# A nanobody against a Pseudohongiella DUF4440 protein

Target, a DUF4440 domain-containing protein from Pseudohongiella, possibly a single domain: MFESVVMLEIELHDPSVRRNIARLEELLHDDFIEIGRSGAIYDKQQVMSLLMSAAPVDVVSQDYVEHLAGDDLMLITYRSAHVDSEGVLTNFARRSSLWQQSGSGWRLRFHQGTPTDAFDKNKT

Starting nanobody: EVQLVESGGGQVETGGSLRLSCQASGSVSSIKYLAWFRQRPGKEREFVATISVSSGFTTYGSSVKGRFTISRDNAKSTVYLQMNSLKPEDTAVYYCYALLIGGWSWGQGTQVTVSS

In silico complex, binder last:
Amino acid sequence: MFESVVMLEIELHDPSVRRNIARLEELLHDDFIEIGRSGAIYDKQQVMSLLMSAAPVDVVSQDYVEHLAGDDLMLITYRSAHVDSEGVLTNFARRSSLWQQSGSGWRLRFHQGTPTDAFDKNKT
Amino acid sequence: EVQLVESGGGQVETGGSLRLSCQASGSVSSIKYLAWFRQRPGKEREFVATISVSSGFTTYGSSVKGRFTISRDNAKSTVYLQMNSLKPEDTAVYYCYALLIGGWSWGQGTQVTVSS
Repeated sequence: MFESVVMLEIELHDPSVRRNIARLEELLHDDFIEIGRSGAIYDKQQVMSLLMSAAPVDVVSQDYVEHLAGDDLMLITYRSAHVDSEGVLTNFARRSSLWQQSGSGWRLRFHQGTPTDAFDKNKT
Repeated sequence: EVQLVESGGGQVETGGSLRLSCQASGSVSSIKYLAWFRQRPGKEREFVATISVSSGFTTYGSSVKGRFTISRDNAKSTVYLQMNSLKPEDTAVYYCYALLIGGWSWGQGTQVTVSS
């Protein structure tokens, strides 16, 4: 059985992973492109620089759907928000990520966030 | 290396509940996340839920939103899936999954059958 790209995506939200250059190098494809919620475009080095310099952010995510896009391509979609110290959700977005499999595992090839209306965090 | 053993599967009527368990053993200190996946007949395996070992953060796949709850017992190295309001479309083999430092591990699976 294979590793899960949903779990790798969730790993990338973990503040400890976002501070770990070696792990980011393993998870991000060399040709990675992100389009942020503002419409700004970032390559791999720019994203790694932003993550290393930014204050830690707690991310919540939900409503994952996996879409097999090819033999070595997986598209995932989900919703996300940031959680502040008071537990208030902000920065609501719908997210899409394209993961590409290589001989060494899955690497994130493309990520885009699109602002969306507020939603309630899934609770148990 | 980590071994995962699921239990708690079985047959239940529509609207019923089941609680799945997954016991982790071996190098359990290497586990970063525990998760549940399922494979419905003739379908691709799909994400159900995950919990972070360090933070307790949980999230769910869209198909089980509001009906399933993942939880964990740190003292027993055990993860649970509480499944409520079960529907025939929840019939599947449910797999425990662990994301590890440097790898991953799958359980053997437990069958859940929801009858009409």

Residues are numbered sequentially along each chain, without an antibody numbering scheme. All structures and binding outcomes here were predicted by computation, and none was measured.

The site comprised the target's N-terminal residues M1 to S4, the following helix bearing V6, M7, I10 and E11, and a largely strand segment from V59 to L68. The nanobody met it with all three CDRs and part of its framework. Each variant was compared with the parent sequence, meaning the best design up to that point.

## CDR1, CDR2 and the N-terminal contact

If Y33W was made in CDR1, binding was predicted to be poorer. Tyrosine had packed against target M7 and I10 and hydrogen-bonded to target D14. Tryptophan kept the packing but, lacking the hydroxyl, lost the bond, which may have been the cost in this background.

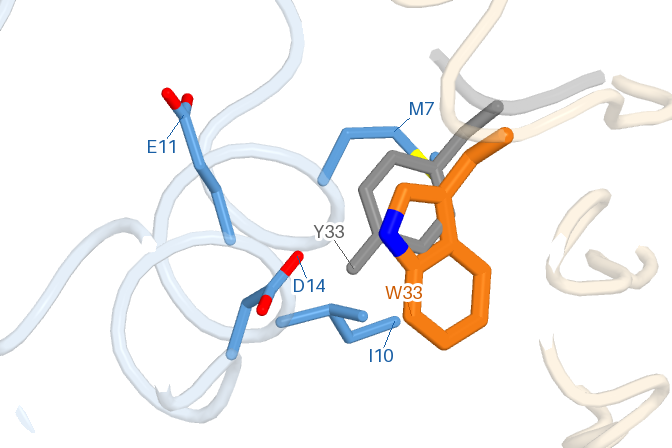
Y33W beside target M7, I10, E11 and D14, with the old side chain gray, the new one orange and target residues blue. These views use one predicted model apiece and draw its polar contacts as dashes; the text counts only contacts that most of the models share.

The Y33W+W104Y substitutions reduced predicted affinity. Binder W33 again missed target D14, although binder K32 formed a salt bridge to it. In CDR3, the smaller Y104 kept tryptophan's hydrogen bond to the target M1 backbone and its contact with E3, but no longer reached F2.

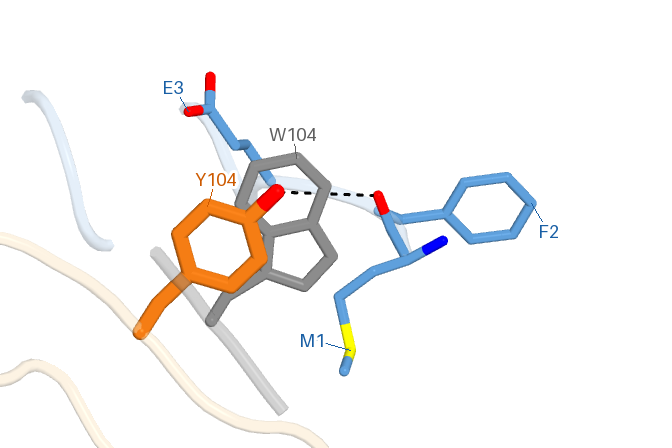
W104Y beside target M1, F2 and E3.

The Y33R+W104D form was expected to grip the target far less tightly. No reliable complex emerged, so there were no new contacts to read. Plausibly, arginine suited the greasy target M7 and I10 poorly, while aspartate put a negative charge beside target E3.

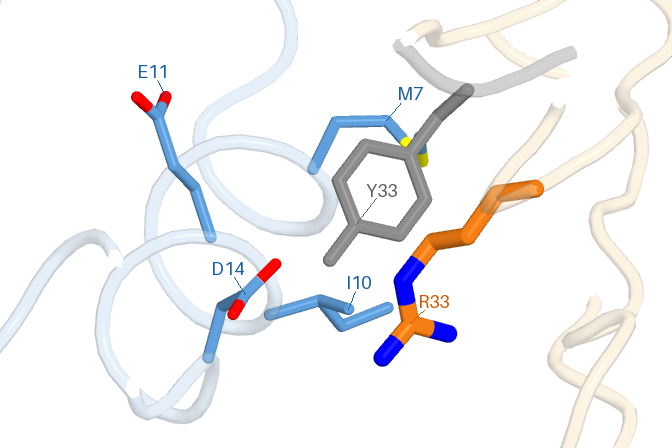
Y33R beside target M7, I10, E11 and D14.

Introduced into the binder, F57Q+W104Y improved predicted affinity. In CDR2, F57 had rested on target V60, whereas glutamine only grazed V59, V60 and K121. Y104 gave up the bond to target M1 but this time lay against both F2 and E3, and binder Y97 gained packing and a backbone hydrogen bond at target S4. Neither change could be credited alone, and both entered the parent sequence.

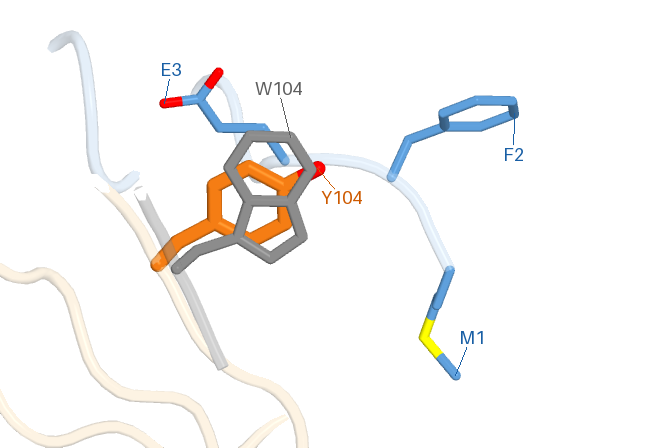
W104Y with target M1, F2 and E3.

With Y104L in place, the modelled target was engaged less well than by the parent sequence. Leucine touched target M1 and E3 but left F2, and binder Y97 lost its hold on target S4. A flat ring probably fitted this corner better than a branched chain.

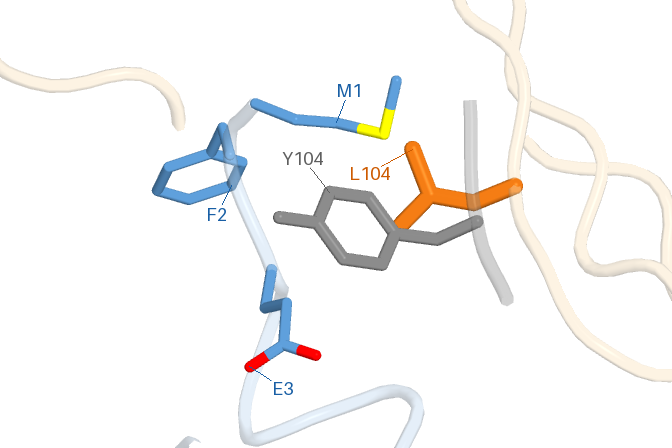
Y104L beside target M1, F2 and E3.

Upon K32L+Y33W, the complex was predicted to form about as readily. Binder K32 lost its salt bridge to target E11, and the leucine only brushed D14, S16 and V17. At binder position 33, packing on target M7 and I10 shrank to I10 alone. New contacts elsewhere, including binder I101 against target V17, may have compensated. The parent sequence was kept.

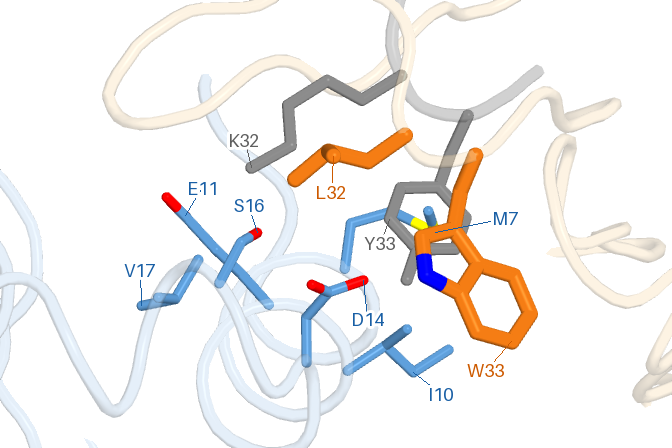
K32L+Y33W near target M7, I10, E11, D14, S16 and V17.

## The surface around the target's first helix

If Y97A+Y104A was made, binding was predicted to be much poorer, and no dependable pose was found. These CDR3 tyrosines had together covered target F2, E3, S4 and M7. Alanine was presumably too small to replace that surface, though the separate costs were unknown.

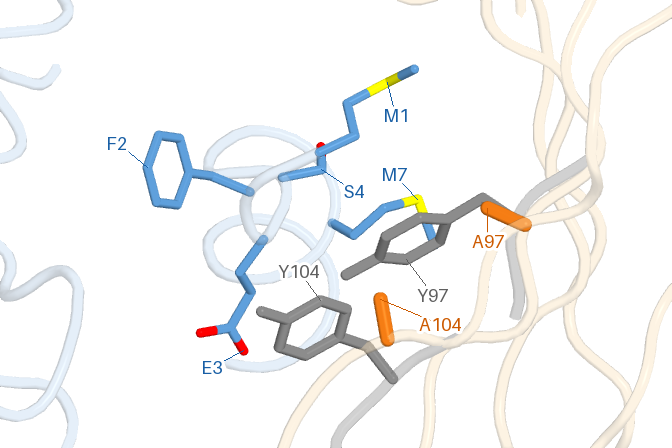
Y97A+Y104A laid onto the parent pose, with target M1, F2, E3, S4 and M7.

The Y97R substitution lowered predicted affinity. Arginine still touched target M7 and added a salt bridge to E3, but lost tyrosine's packing and backbone hydrogen bond at S4. The salt bridge between binder K32 and target E11 also went. The new charge pair apparently could not repay the lost fit.

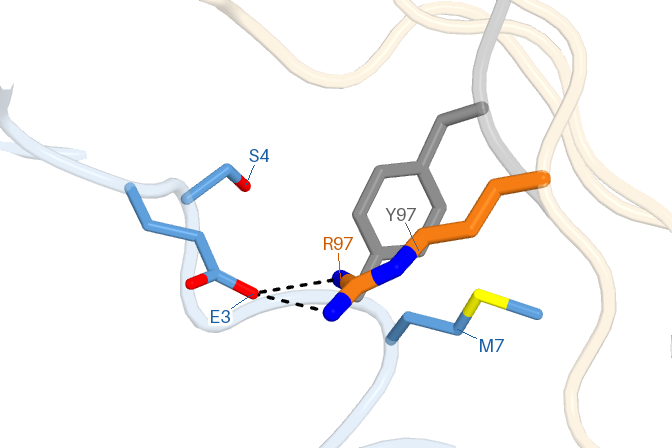
Y97R beside target E3, S4 and M7.

The T50V form was expected to hold the target far less tightly. Valine is nearly threonine's shape, and both packed against target M7 from CDR2. Elsewhere, binder Y97 lost target S4, and binder K32 shifted from target E11 to D14 and S16. Threonine's hydroxyl may have supported the binder's local structure, but the contacts did not explain so large a penalty.

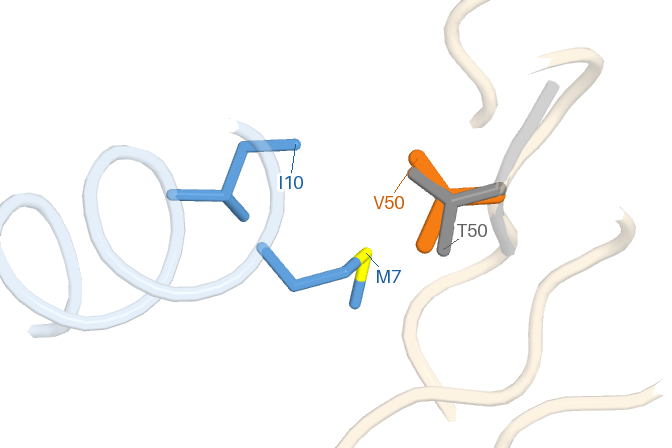
T50V beside target M7 and I10.

Introduced into CDR3, L99H gave better predicted affinity. Leucine had packed against target M7 and E11. Histidine kept both, reached L8 and hydrogen-bonded to E11, while binder I101 gained contacts with target E11 and R23. A ring with polar nitrogens seemed to suit this boundary between greasy and acidic residues, even though binder K32 lost its salt bridge. L99H joined the parent sequence.

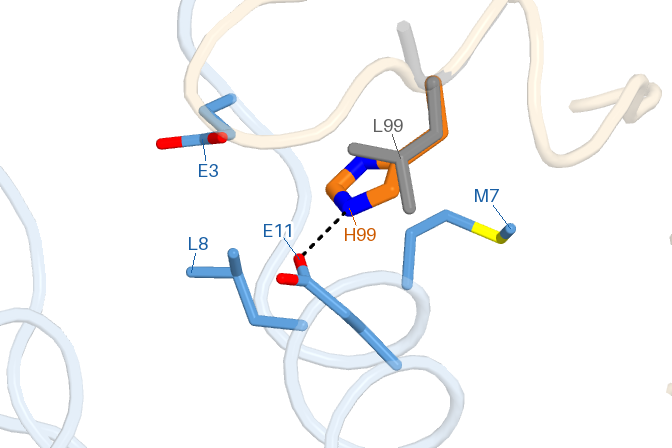
L99H beside target E3, M7, L8 and E11.

With T50K in place, predicted engagement was far worse, and the complex could not be modelled with confidence. Threonine had sat against target M7, in a hydrophobic patch with V6 and I10. A long, charged lysine was probably hard to bury there.

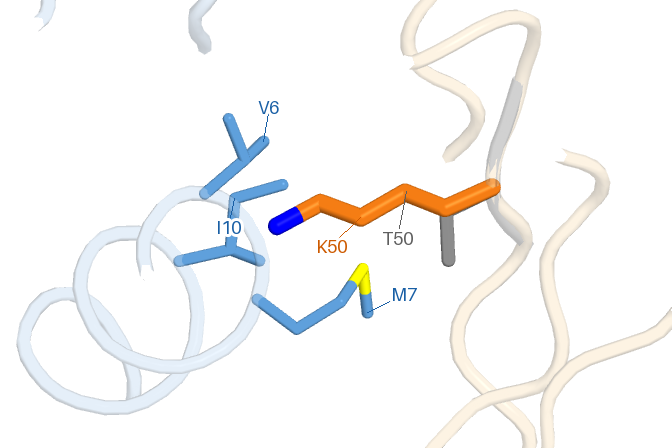
T50K laid onto the parent pose, with target V6, M7 and I10.

Upon I101V+Y104L, the modelled complex formed less readily. In CDR3, the shorter V101 kept target R23 but lost E11. L104 again exchanged target F2 for M1, and binder Y97 lost its bond to target S4. Y104L had already been unfavorable alone, so the effect of I101V remained unclear.

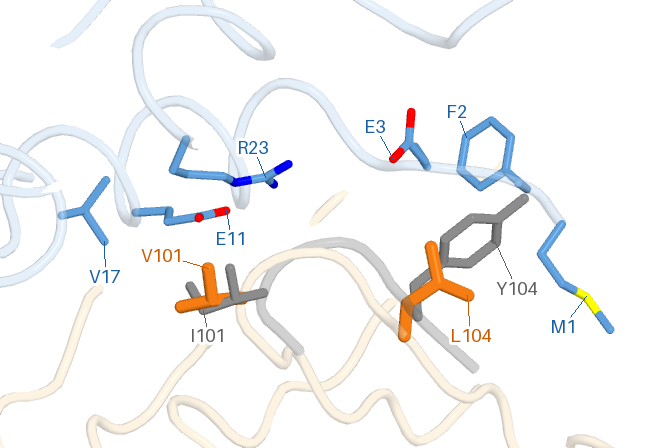
I101V+Y104L near target M1, F2, E3, E11, V17 and R23.

If Y97K+I101H was made, binding was expected to be far poorer, with no trustworthy pose. The pair replaced the ring lying on target S4 and M7 and the isoleucine touching target E11 and R23. Lysine may have shared arginine's difficulty at binder position 97, but the histidine could also have contributed.

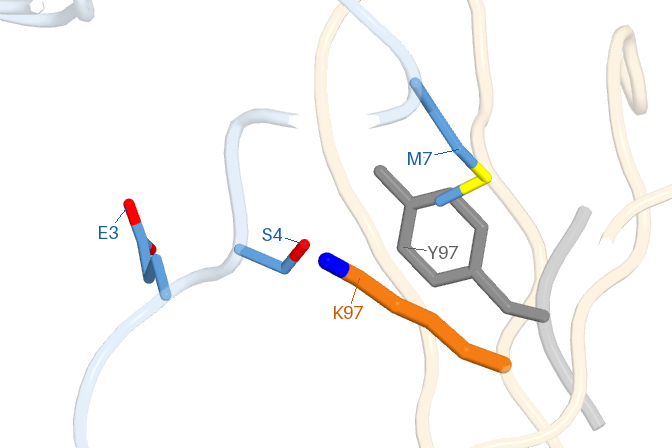
Y97K beside target E3, S4 and M7.

## Between the helix and the strand

The Y33W+T59I substitutions enhanced predicted affinity. Binder T59 in CDR2 had touched target Y64, and isoleucine reached both Y64 and I10, linking strand and helix with a hydrophobic side chain. W33 kept target M7 and I10 but gave up tyrosine's contact with E11 and bond to D14. Since Y33W had been unfavorable alone in the starting design, T59I was the likelier source of the gain, but it was never tried separately. Both changes were carried forward.

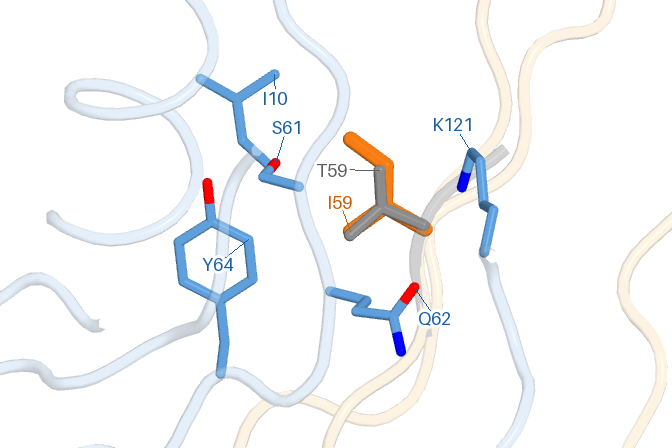
T59I near target I10, S61, Q62, Y64 and K121.

## CDR3 at the target's N-terminus

The Y104H form was predicted to grip the target about as tightly. Histidine preserved tyrosine's packing on target F2 and E3 and added hydrogen bonds to the M1 and E3 backbone. Those gains may have been offset as binder R45 lost its bond to target F2 and binder Y95 left target M1. The parent sequence stayed.

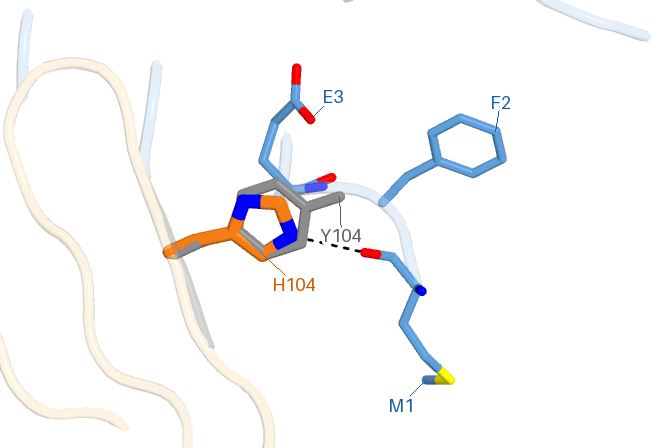
Y104H beside target M1, F2 and E3.

Introduced together, G103S+Y104F left predicted affinity roughly conserved, and neither was adopted. Binder S103, like glycine, scarcely met target E3. Phenylalanine packed on target F2 and E3 as tyrosine had, suggesting that the ring mattered more than its hydroxyl.

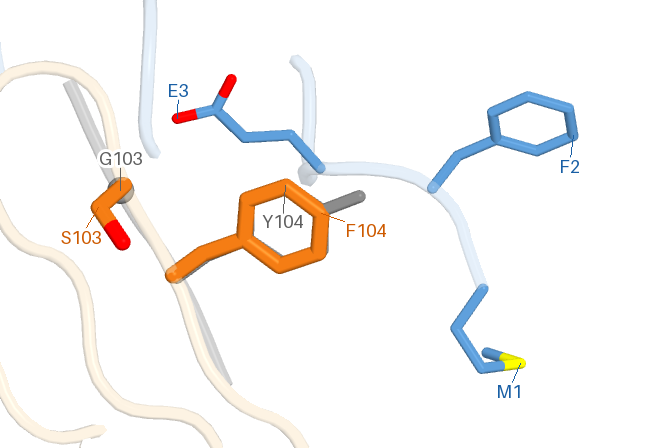
G103S+Y104F near target M1, F2 and E3.

With Y97R+Y104R in place, the modelled target was engaged less well. Binder R97 kept target M7 but lost S4, and binder R104 kept target E3 but lost F2. Neither formed a salt bridge to E3, so the pair appeared to surrender ring packing with little in return.

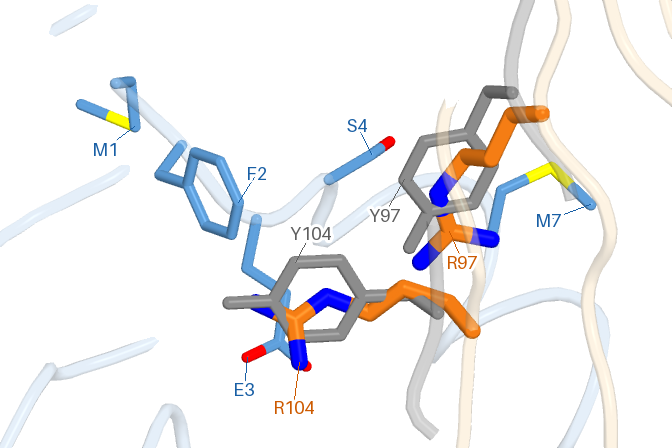
Y97R+Y104R near target M1, F2, E3, S4 and M7.

## What the target asks of a binder

The best design carried Y33W+F57Q+T59I+L99H+W104Y. It had a confidently modelled interface and was predicted to bind far better than the starting nanobody.

Final sequence: EVQLVESGGGQVETGGSLRLSCQASGSVSSIKWLAWFRQRPGKEREFVATISVSSGQTIYGSSVKGRFTISRDNAKSTVYLQMNSLKPEDTAVYYCYAHLIGGYSWGQGTQVTVSS

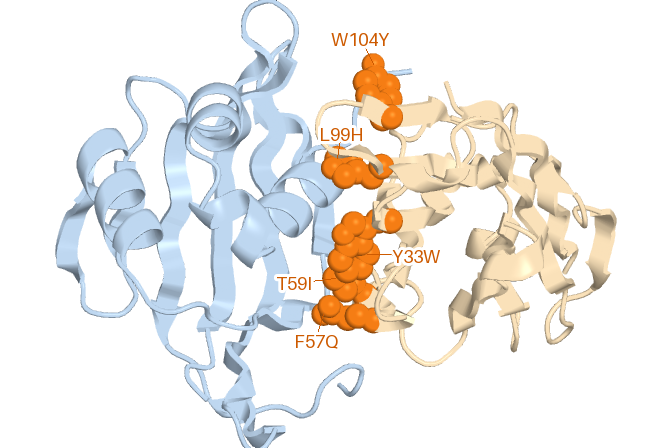
The final complex, with the target pale blue, the binder pale orange and side chains differing from the start as orange spheres.

The predictions favor a close, mostly uncharged cover over target M7, supplied by binder W33, A35, F37, T50, Y97 and H99. Among the residues tried, they favor threonine at binder position 50 and tyrosine at 97, which also holds target S4. Histidine at binder 99 offers both packing and a hydrogen bond to target E11. Isoleucine at binder 59 spans target I10 and Y64, though it was tested only alongside W33, and binder I101 meets target E11 and R23.

At target F2 and E3, the predictions favor an aromatic ring at binder 104, with tyrosine, histidine and phenylalanine roughly equivalent. Binder R45, Y95 and W106 also contact the N-terminus, while binder F47, Y60 and S62 make backbone hydrogen bonds along target D63 to E66. These framework positions were never varied.

The predictions argue against leucine at binder 104, removing the rings at 97 and 104 together, and even a conservative valine at 50. Every variant that introduced a charge at binder 33, 50, 97 or 104 was predicted to bind worse, despite the acidic residues nearby.